Substitutions in a nanobody directed at a bacterial DUF4258 domain-containing protein

Target, the DUF4258 domain-containing protein: MKVVYGAHALDTLAERAIERAWVERTLLSPESVEPDPIHPDRMRAFRALPERDGRVLRVVYVPIPGGARVVTMFLDRGRRRKA

Starting nanobody: QVQLVESGGGSVQAGGSLRLSCAASGNTLYNYVFGWFRQAPGKEREGVAALKGAINVTYYADSVKGRFTVSLDNAKNTVYLQMNSLKPEDTALYYCAAVRAGDTTDVLSPSEYSYWGQGTQVTVSA

Backbone model:
């Protein structure tokens, strides 16, 4: 899998203490995926992180051949895994 | 749920090509992993190719790598398997399968998949 991080995405990883491994797991094995409602070329992938007590990581990305370009990511404070 | 219907099977001479189609019911193919599997008479069902709908990442068995290509058309809700340079050992009943993206760790293992088509026969003559 090819995963591309721009400078902003790398800065966001560092600022929010988010591991690349968590982003990549979320892209490879998302619990849910939806289109970005504002930017039609972007997708949102979601997965709960055992490392963060089940908090959901949201990864905003653009699909590319063989992988993804990561735009940004968030830990969602109140979001739980969708049943 | 996802319902899957394969088509495009048939008979072809060695070195020929076929394209299999898997029509999927549903609107959110990006939440699924799709796999192509095959079963020859007297053999176990084996993984051939898979595609993660969310990121278009593809996987292939070593025996088909470079000859087969899996792809997805979201507008048509269809997964394809393009089979080139066919060999007699590719003769089998081919199945399309699907599983939710978070539920598999081995995308070429039949036991990981929840939804299955009925199969389409591919026969390759020497």
């Amino acid at each position: 899998m090819k995963v591309v991080y721009g400078a902003h995405a790398l800065d966001t990883l560092a600022e929010r203490a988010i591991e690349r491994a968590w982003v990549e797991r979320t892209l490879l094995s998302p619990e849910s995926v939806e289109p970005d409602p504002i930017h039609p070329d972007r997708m949102r992938a979601f997965r709960a992180l055992p490392e963060r007590d089940g908090r959901v990581l949201r990864v905003v990305y653009v699909p590319i051949p063989g992988g993804a370009r990561v735009v940004t990511m968030f830990l969602d404070r109140g979001r739980r895994r969708k049943a | 749920q996802v319902q899957l219907v394969e088509s495009g099977g048939g008979s072809v001479q060695a070195g020929g090509s076929l394209r299999l189609s898997c029509a999927a019911s549903g609107n959110t193919l990006y939440n699924y992993v799709f796999g192509w599997f095959r079963q020859a008479p007297g053999k176990e069902r084996e993984g051939v190719a898979a595609l993660k709908g969310a990121i278009n990442v593809t996987y292939y068995a070593d025996s088909v790598k470079g000859r087969f290509t899996v792809s997805l058309d979201n507008a048509k809700n269809t997964v394809y398997l393009q089979m080139n340079s066919l060999k007699p050992e590719d003769t089998a009943l081919y199945y399309c399968a699907a599983v939710r993206a978070g539920d598999t760790t081995d995308v070429l293992s039949p036991s990981e998949y929840s939804y299955w088509g009925q199969g389409t026969q591919v026969t390759v003559s020497a």

The site comprised the target's helical residues L27 and L28, the loop at S29 and P30, the strand from E31 to P35, and nearby residues including M1, M43, R47, Y61, P63, G66 and G67. Both chains were numbered sequentially, without an antibody numbering scheme. All structures and effects were obtained by computation, and none was measured experimentally. Each step altered the running best, initially the starting nanobody.

1. A101P and T105V were made together in the binder's CDR3. A101 had rested against target P30, while T105 had no consistent contact. The pair was expected to weaken binding greatly and was discarded. The variant could not be placed reliably on the target. Proline may have distorted the backbone beside binder G102, which had hydrogen-bonded to target P30, although neither substitution was tested alone.

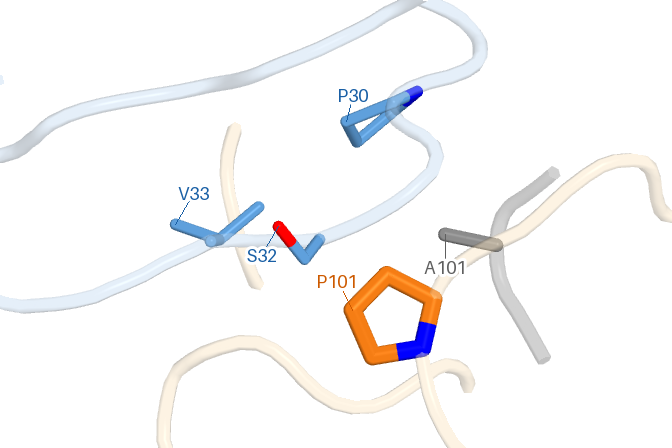
Binder A101P near target P30, S32 and V33, with the old side chain in gray, the new one in orange and target residues in blue. Each close-up shows one of several predicted models, with close polar atoms joined by dashes; a bond that most other predictions lack is treated as absent in the text.

2. Y30M in CDR1 was combined with R100N in CDR3. Y30 had packed against target V33, P35 and M43, whereas R100 had only grazed target E31. In this variant, the predicted bond with the target was much weaker than in the running best, which was retained. No dependable binding arrangement emerged. Flexible methionine may have covered the hydrophobic patch less well than a broad ring, but R100N could also have contributed.

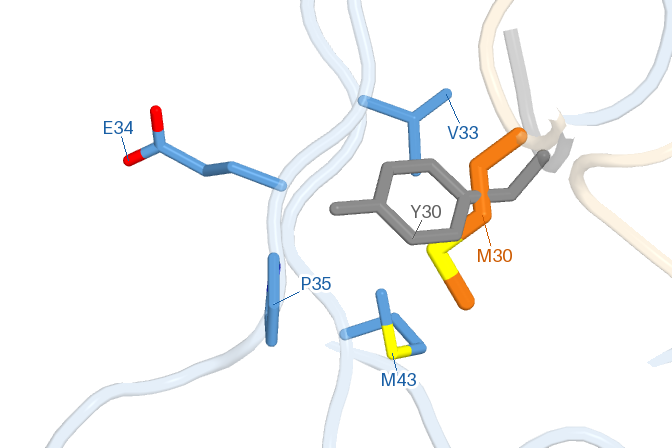
Binder Y30M beside target V33, E34, P35 and M43.

3. N31Y replaced a CDR1 asparagine that had hydrogen-bonded to the backbone of target V33. The binder bearing it was predicted to stick far worse than the running best and was dropped. Its position on the target was uncertain. A short amide suits an exposed strand backbone, and tyrosine probably could not offer a polar group at the same distance.

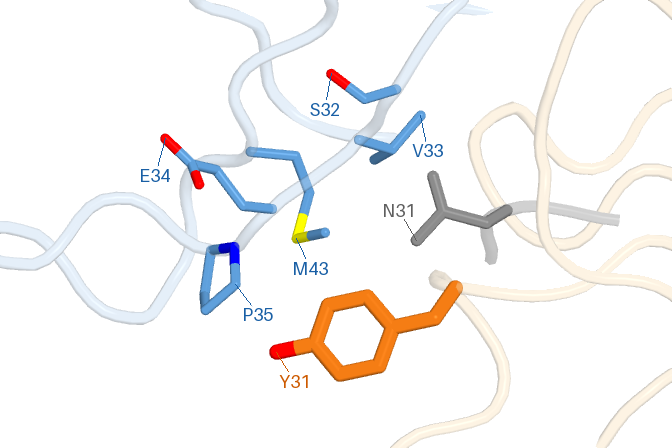
Binder N31Y with target S32 to P35 and M43.

4. N56Y in CDR2 was paired with T104S in CDR3. N56 had lightly touched target G66, and T104 had brushed target S29. Computationally, the binder carrying both bound favorably compared with the running best and replaced it. Y56 lay against target P63, S104 remained marginal at target S29, and binder R100 gained a hydrogen bond to the backbone of target E31. A larger, less polar residue at 56 plausibly suited this surface, though the two effects were not separated.

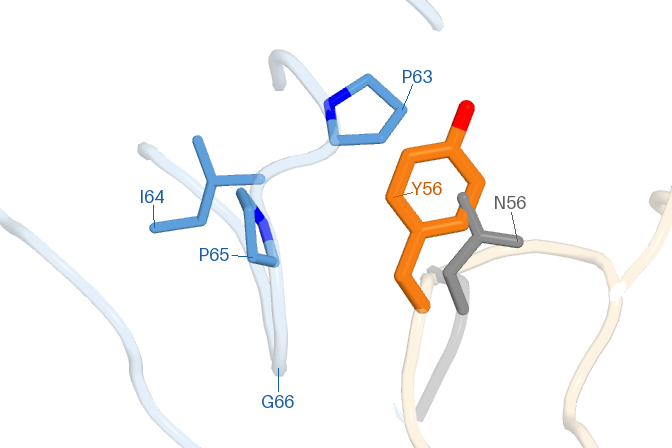
Binder N56Y alongside target P63, I64, P65 and G66.

5. K52I and A101Y changed CDR2 and CDR3. K52 had packed against target L28 and hydrogen-bonded to its backbone, and A101 had contacted target P30. The computed verdict was a large loss, and neither was kept. The modelled complex was too uncertain to assign contacts. Isoleucine cannot form a side-chain hydrogen bond, and tyrosine may have crowded the space that alanine filled; either could account for the result.

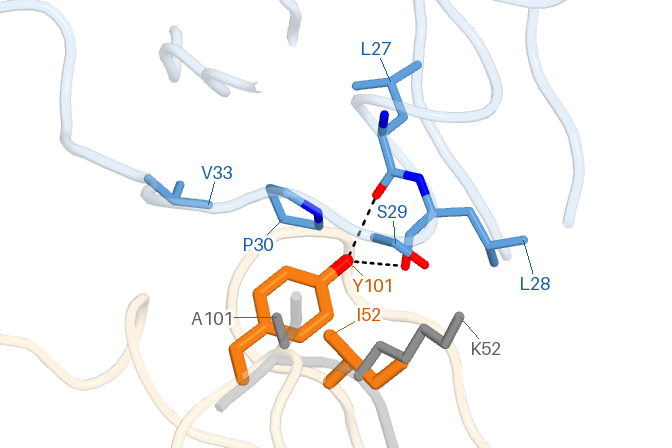
Binder K52I and A101Y with target L27 to P30 and V33.

6. I55L altered a CDR2 residue that had nestled against target L27, L28 and Y61. Under this substitution, the interface was predicted to become much weaker, so isoleucine stayed. L55 touched only target Y61. Because the two side chains are similar in size and hydrophobicity, the position of the branch, and hence their shape, probably mattered.

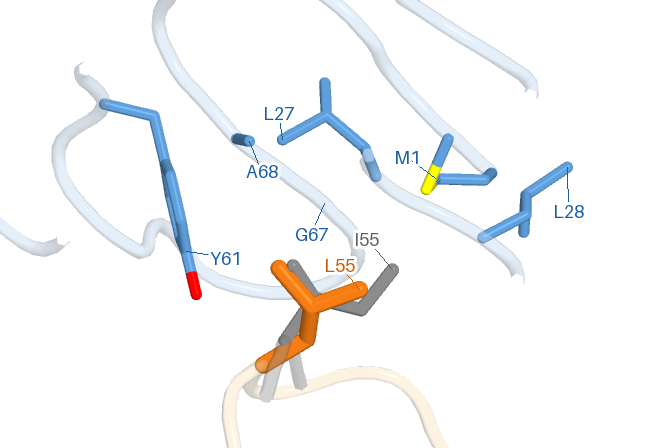
Binder I55L among target M1, L27, L28, Y61 and G67.

7. V57L lengthened a CDR2 side chain that had contacted target M1. It was expected to improve binding and was carried forward. L57 kept that contact and also reached target G66, while binder K52 and I55 ceased to pack against target L28. The longer nonpolar side chain may have filled this edge of the site well enough to outweigh those losses.

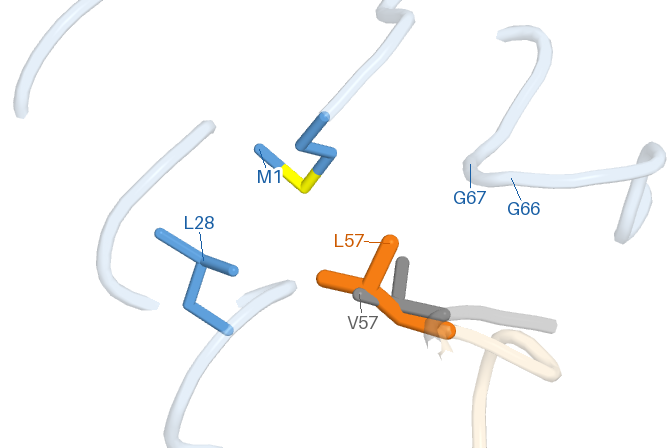
Binder V57L with target M1, L28, G66 and G67.

8. K52W and I55Y introduced two aromatic residues into CDR2. In the running best, K52 had hydrogen-bonded to the backbone of target L28, and I55 had leaned on target Y61. The variant's modelled bond with the target was far weaker, and the pair was set aside. No trustworthy placement was found. Bulky rings may have overfilled this region, and loss of the lysine's hydrogen bond may have added to the cost.

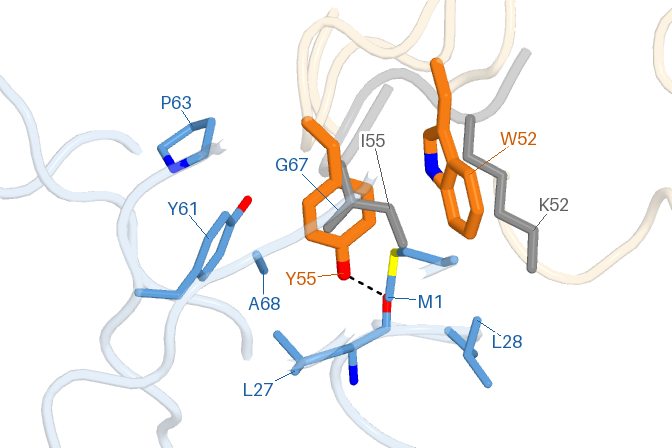
Binder K52W and I55Y near target M1, L27, L28 and Y61.

9. K52R was made with E112S in CDR3. K52 had donated a hydrogen bond to the backbone of target L28, while E112 had no lasting target contact. The binder bearing both was predicted to stick better than the running best and took its place. R52 preserved the hydrogen bond and restored packing against target L28; S112 still had no regular partner. Arginine's long chain and broad donor group offered the likelier explanation, but an indirect effect of removing the glutamate's charge was not excluded.

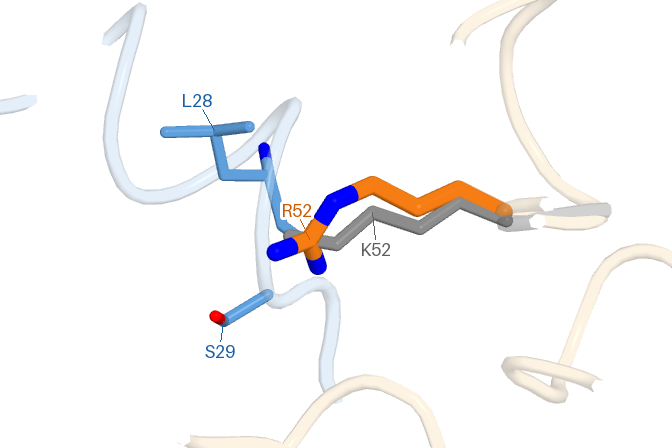
Binder K52R beside target L28 and S29.

10. Y59Q replaced a CDR2 tyrosine that had only skimmed target L28. Computationally, this binder bound comparably to the running best, which remained unchanged. Q59 made no persistent contact, suggesting that the ring at this peripheral position had contributed little.

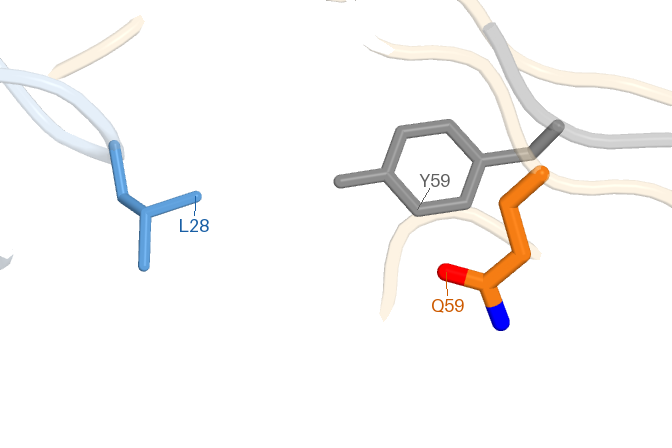
Binder Y59Q with target L28.

11. A54P and L57R were combined in CDR2. The backbone of A54 had hydrogen-bonded to target Y61, and L57 had packed against target M1 and G66. The predicted verdict was a heavy loss, and both were discarded. The binder sat differently on the target, with P54 just reaching target L27 and R57 lying against target P63. Proline's rigidity and missing amide hydrogen may have disrupted the backbone bond, while charged arginine may have suited the nonpolar target M1 poorly.

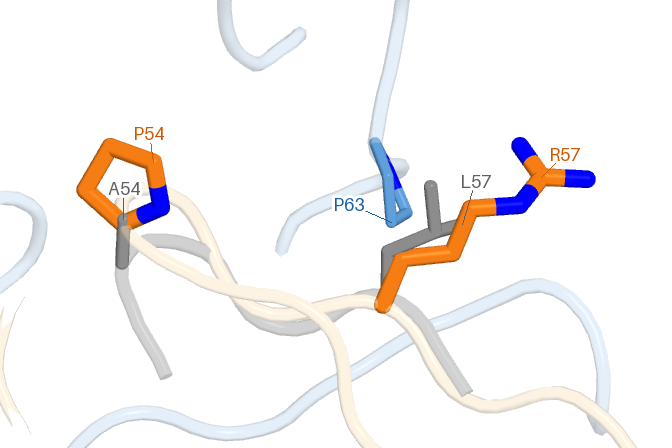
Binder A54P and L57R near target P63, with the old binder superimposed on the new pose.

12. Y30T was paired with S104D. Y30 had covered target V33, P35 and M43, and S104 had made glancing contact with target S29. Under these substitutions, the modelled interface became far weaker, and neither was adopted. New contacts could not be assigned with confidence. Threonine was probably too small to span the hydrophobic patch, although the added charge at 104 remained another possible cause.

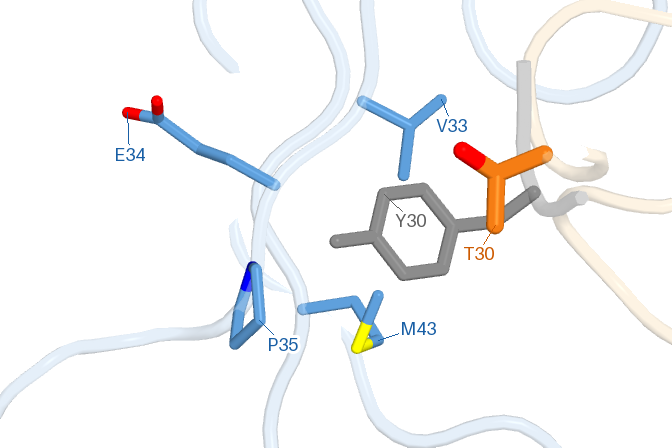
Binder Y30T with target V33, E34, P35 and M43.

13. Y30I and R52L placed aliphatic residues in CDR1 and CDR2. Y30 had contacted target V33, P35 and M43, and R52 had both packed against and hydrogen-bonded to target L28. The pair was expected to weaken binding sharply and was not kept. I30 reached only target V33, and L52 touched target L28 without the hydrogen bond. Hydrophobicity alone apparently could not replace the ring's breadth, the arginine's donor group, or both.

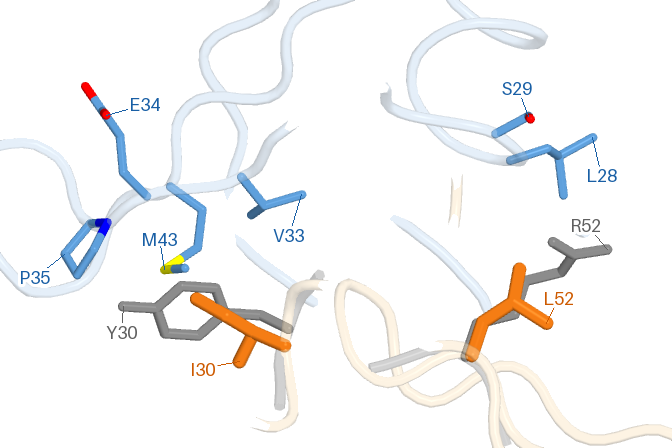
Binder Y30I and R52L with target L28, V33, P35 and M43.

14. Y30R alone replaced the tyrosine lying across target V33, P35 and M43. In this variant, the computed bond with the target was weaker than in the running best, so tyrosine was retained. R30 contacted target V33 and M43 but missed P35. Arginine's aliphatic stem probably reproduced part of the packing, but lacked the aromatic face that sits well on a proline.

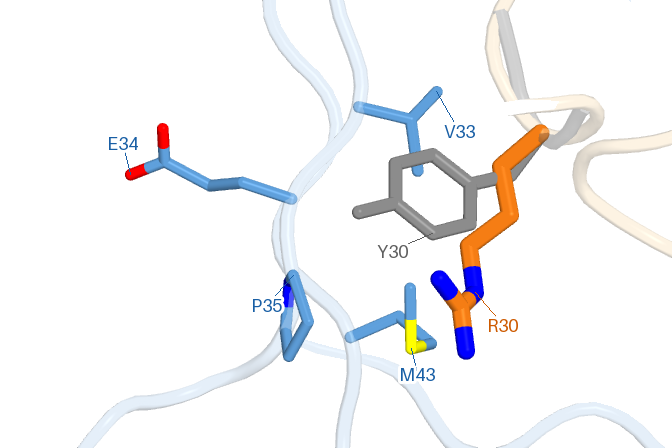
Binder Y30R next to target V33, E34, P35 and M43.

15. A54Y enlarged the CDR2 residue whose backbone had hydrogen-bonded to target Y61. The binder bearing it was predicted to stick worse than the running best, and alanine stayed. Y54 kept the backbone bond, added a hydrogen bond to the backbone of target L28, and packed against target L28, P30 and V33. These contacts did not explain the result; strain from accommodating the ring was one possibility.

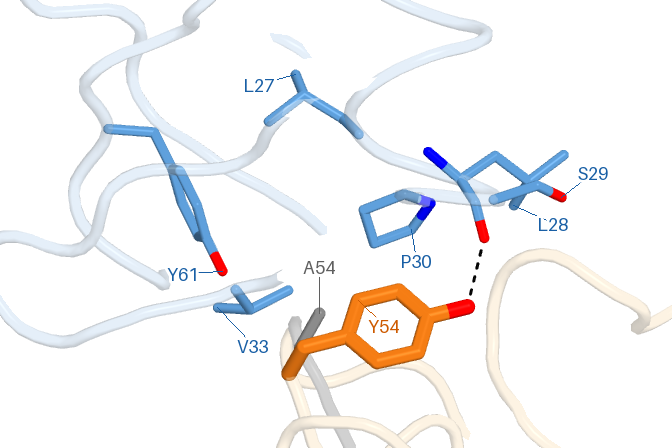
Binder A54Y among target L28, P30, V33 and Y61.

16. Y56M was combined with G102F. Y56 had rested on target P63, while the backbone of G102 had hydrogen-bonded to target R47 and to the backbone of target P30. Computationally, the variant bound about as well as the running best and was not carried forward. M56 merely brushed target G66. F102 kept the bond to target P30, lost that to R47, and packed against target P30, E31 and R47. The new packing may have offset the losses, or both substitutions may have mattered little.

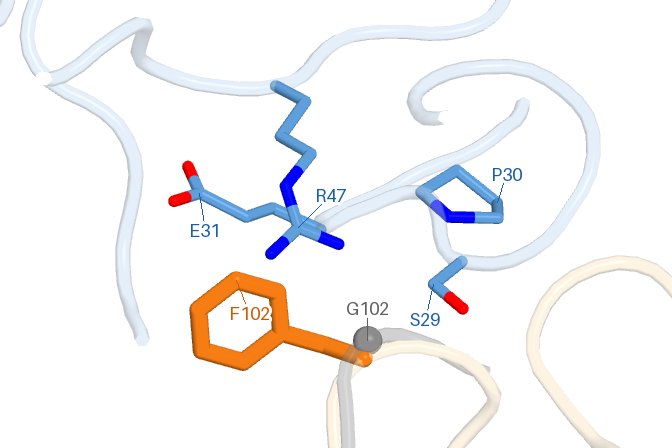
Binder G102F with target S29, P30, E31 and R47.

17. I55T and L57P were made together in CDR2. I55 had by then been touching target M1, L27, Y61 and G67, and L57 had contacted target M1 and G66. The computed verdict was a large loss, leaving the running best in place. The variant had no well-defined position on the target. Smaller, polar threonine probably fitted the hydrophobic cluster poorly, and proline may have reshaped the loop; their separate shares were unknown.

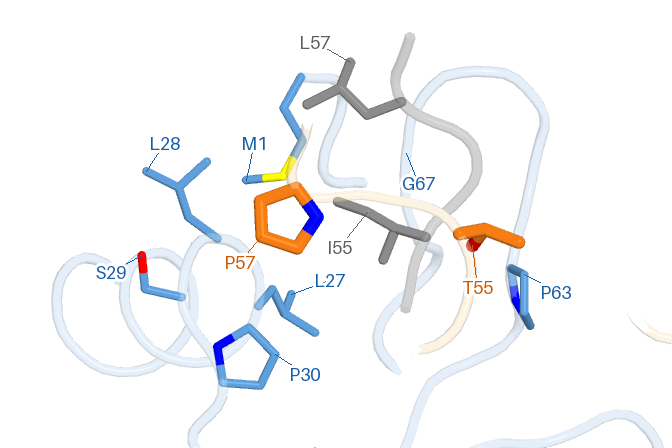
Binder I55T and L57P near target M1, L27, L28 and G67.

18. Y56F was paired with G102V. Y56 had contacted target P63, and G102 had made backbone hydrogen bonds with target P30 and R47. Under this pair, the interface was predicted to become neither appreciably stronger nor weaker, and the running best stood. F56 packed along target P63, I64 and P65 and formed a backbone-to-backbone hydrogen bond with target G66, which binder L57 no longer touched. V102 kept the bond to target P30 and contacted target E31, but lost the bond to R47. The gains and losses may have cancelled.

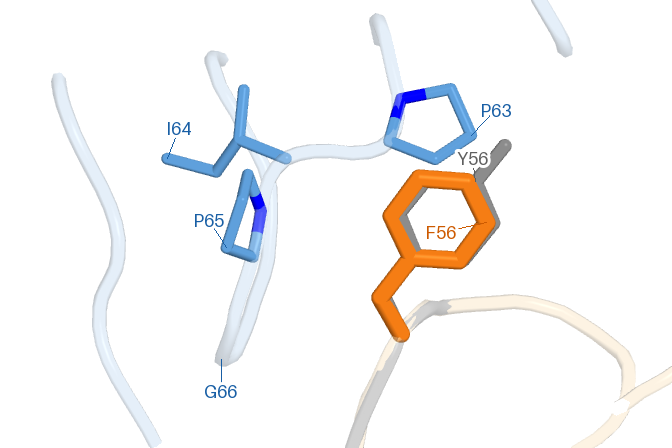
Binder Y56F alongside target P63, I64, P65 and G66.

The overall best design arose at step 9 and carried K52R, N56Y, V57L, T104S and E112S. It was predicted to bind far better than the starting nanobody, and its interface was modelled with confidence.

Final nanobody: QVQLVESGGGSVQAGGSLRLSCAASGNTLYNYVFGWFRQAPGKEREGVAALRGAIYLTYYADSVKGRFTVSLDNAKNTVYLQMNSLKPEDTALYYCAAVRAGDSTDVLSPSSYSYWGQGTQVTVSA

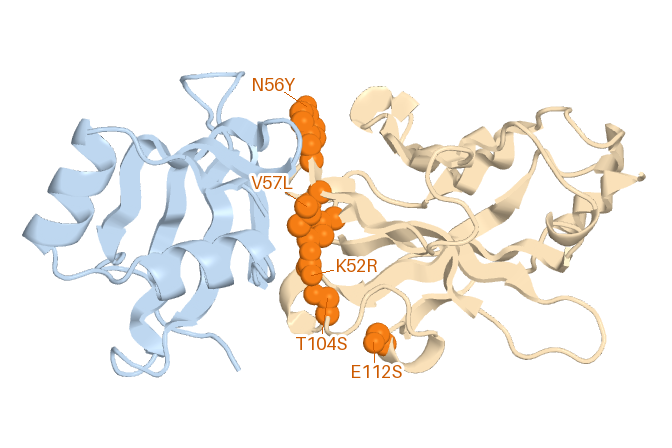
The whole final complex, with the target in pale blue, the binder in pale orange and side chains that differ from the start as orange spheres.

Taken together, the predictions favored closely fitted hydrophobic packing combined with hydrogen bonds to the target's exposed backbone. In CDR1, they favored tyrosine at 30 to span target V33, P35 and M43, and asparagine at 31 to engage the backbone of target V33. In CDR2, they favored a long hydrogen-bond donor such as arginine at 52 for target L28, a small alanine at 54 with its backbone bonded to target Y61, isoleucine at 55 among target M1, L27 and Y61, and leucine at 57 against target M1 and G66. In CDR3, the best design held target P30, E31 and R47 through R100, A101 and the backbone of G102.

Binder positions 56 and 102 appeared more permissive, though only in paired substitutions: tyrosine, phenylalanine or methionine served at 56, and larger residues at 102 preserved the backbone bond to target P30. Position 59 tolerated glutamine. The predictions disfavored removing the ring at 30, placing tyrosine at 31 or 54, and even subtly reshaping 55. On the less direct evidence of pairs, they also disfavored hydrophobic replacements at 52 and proline at 54, 57 or 101.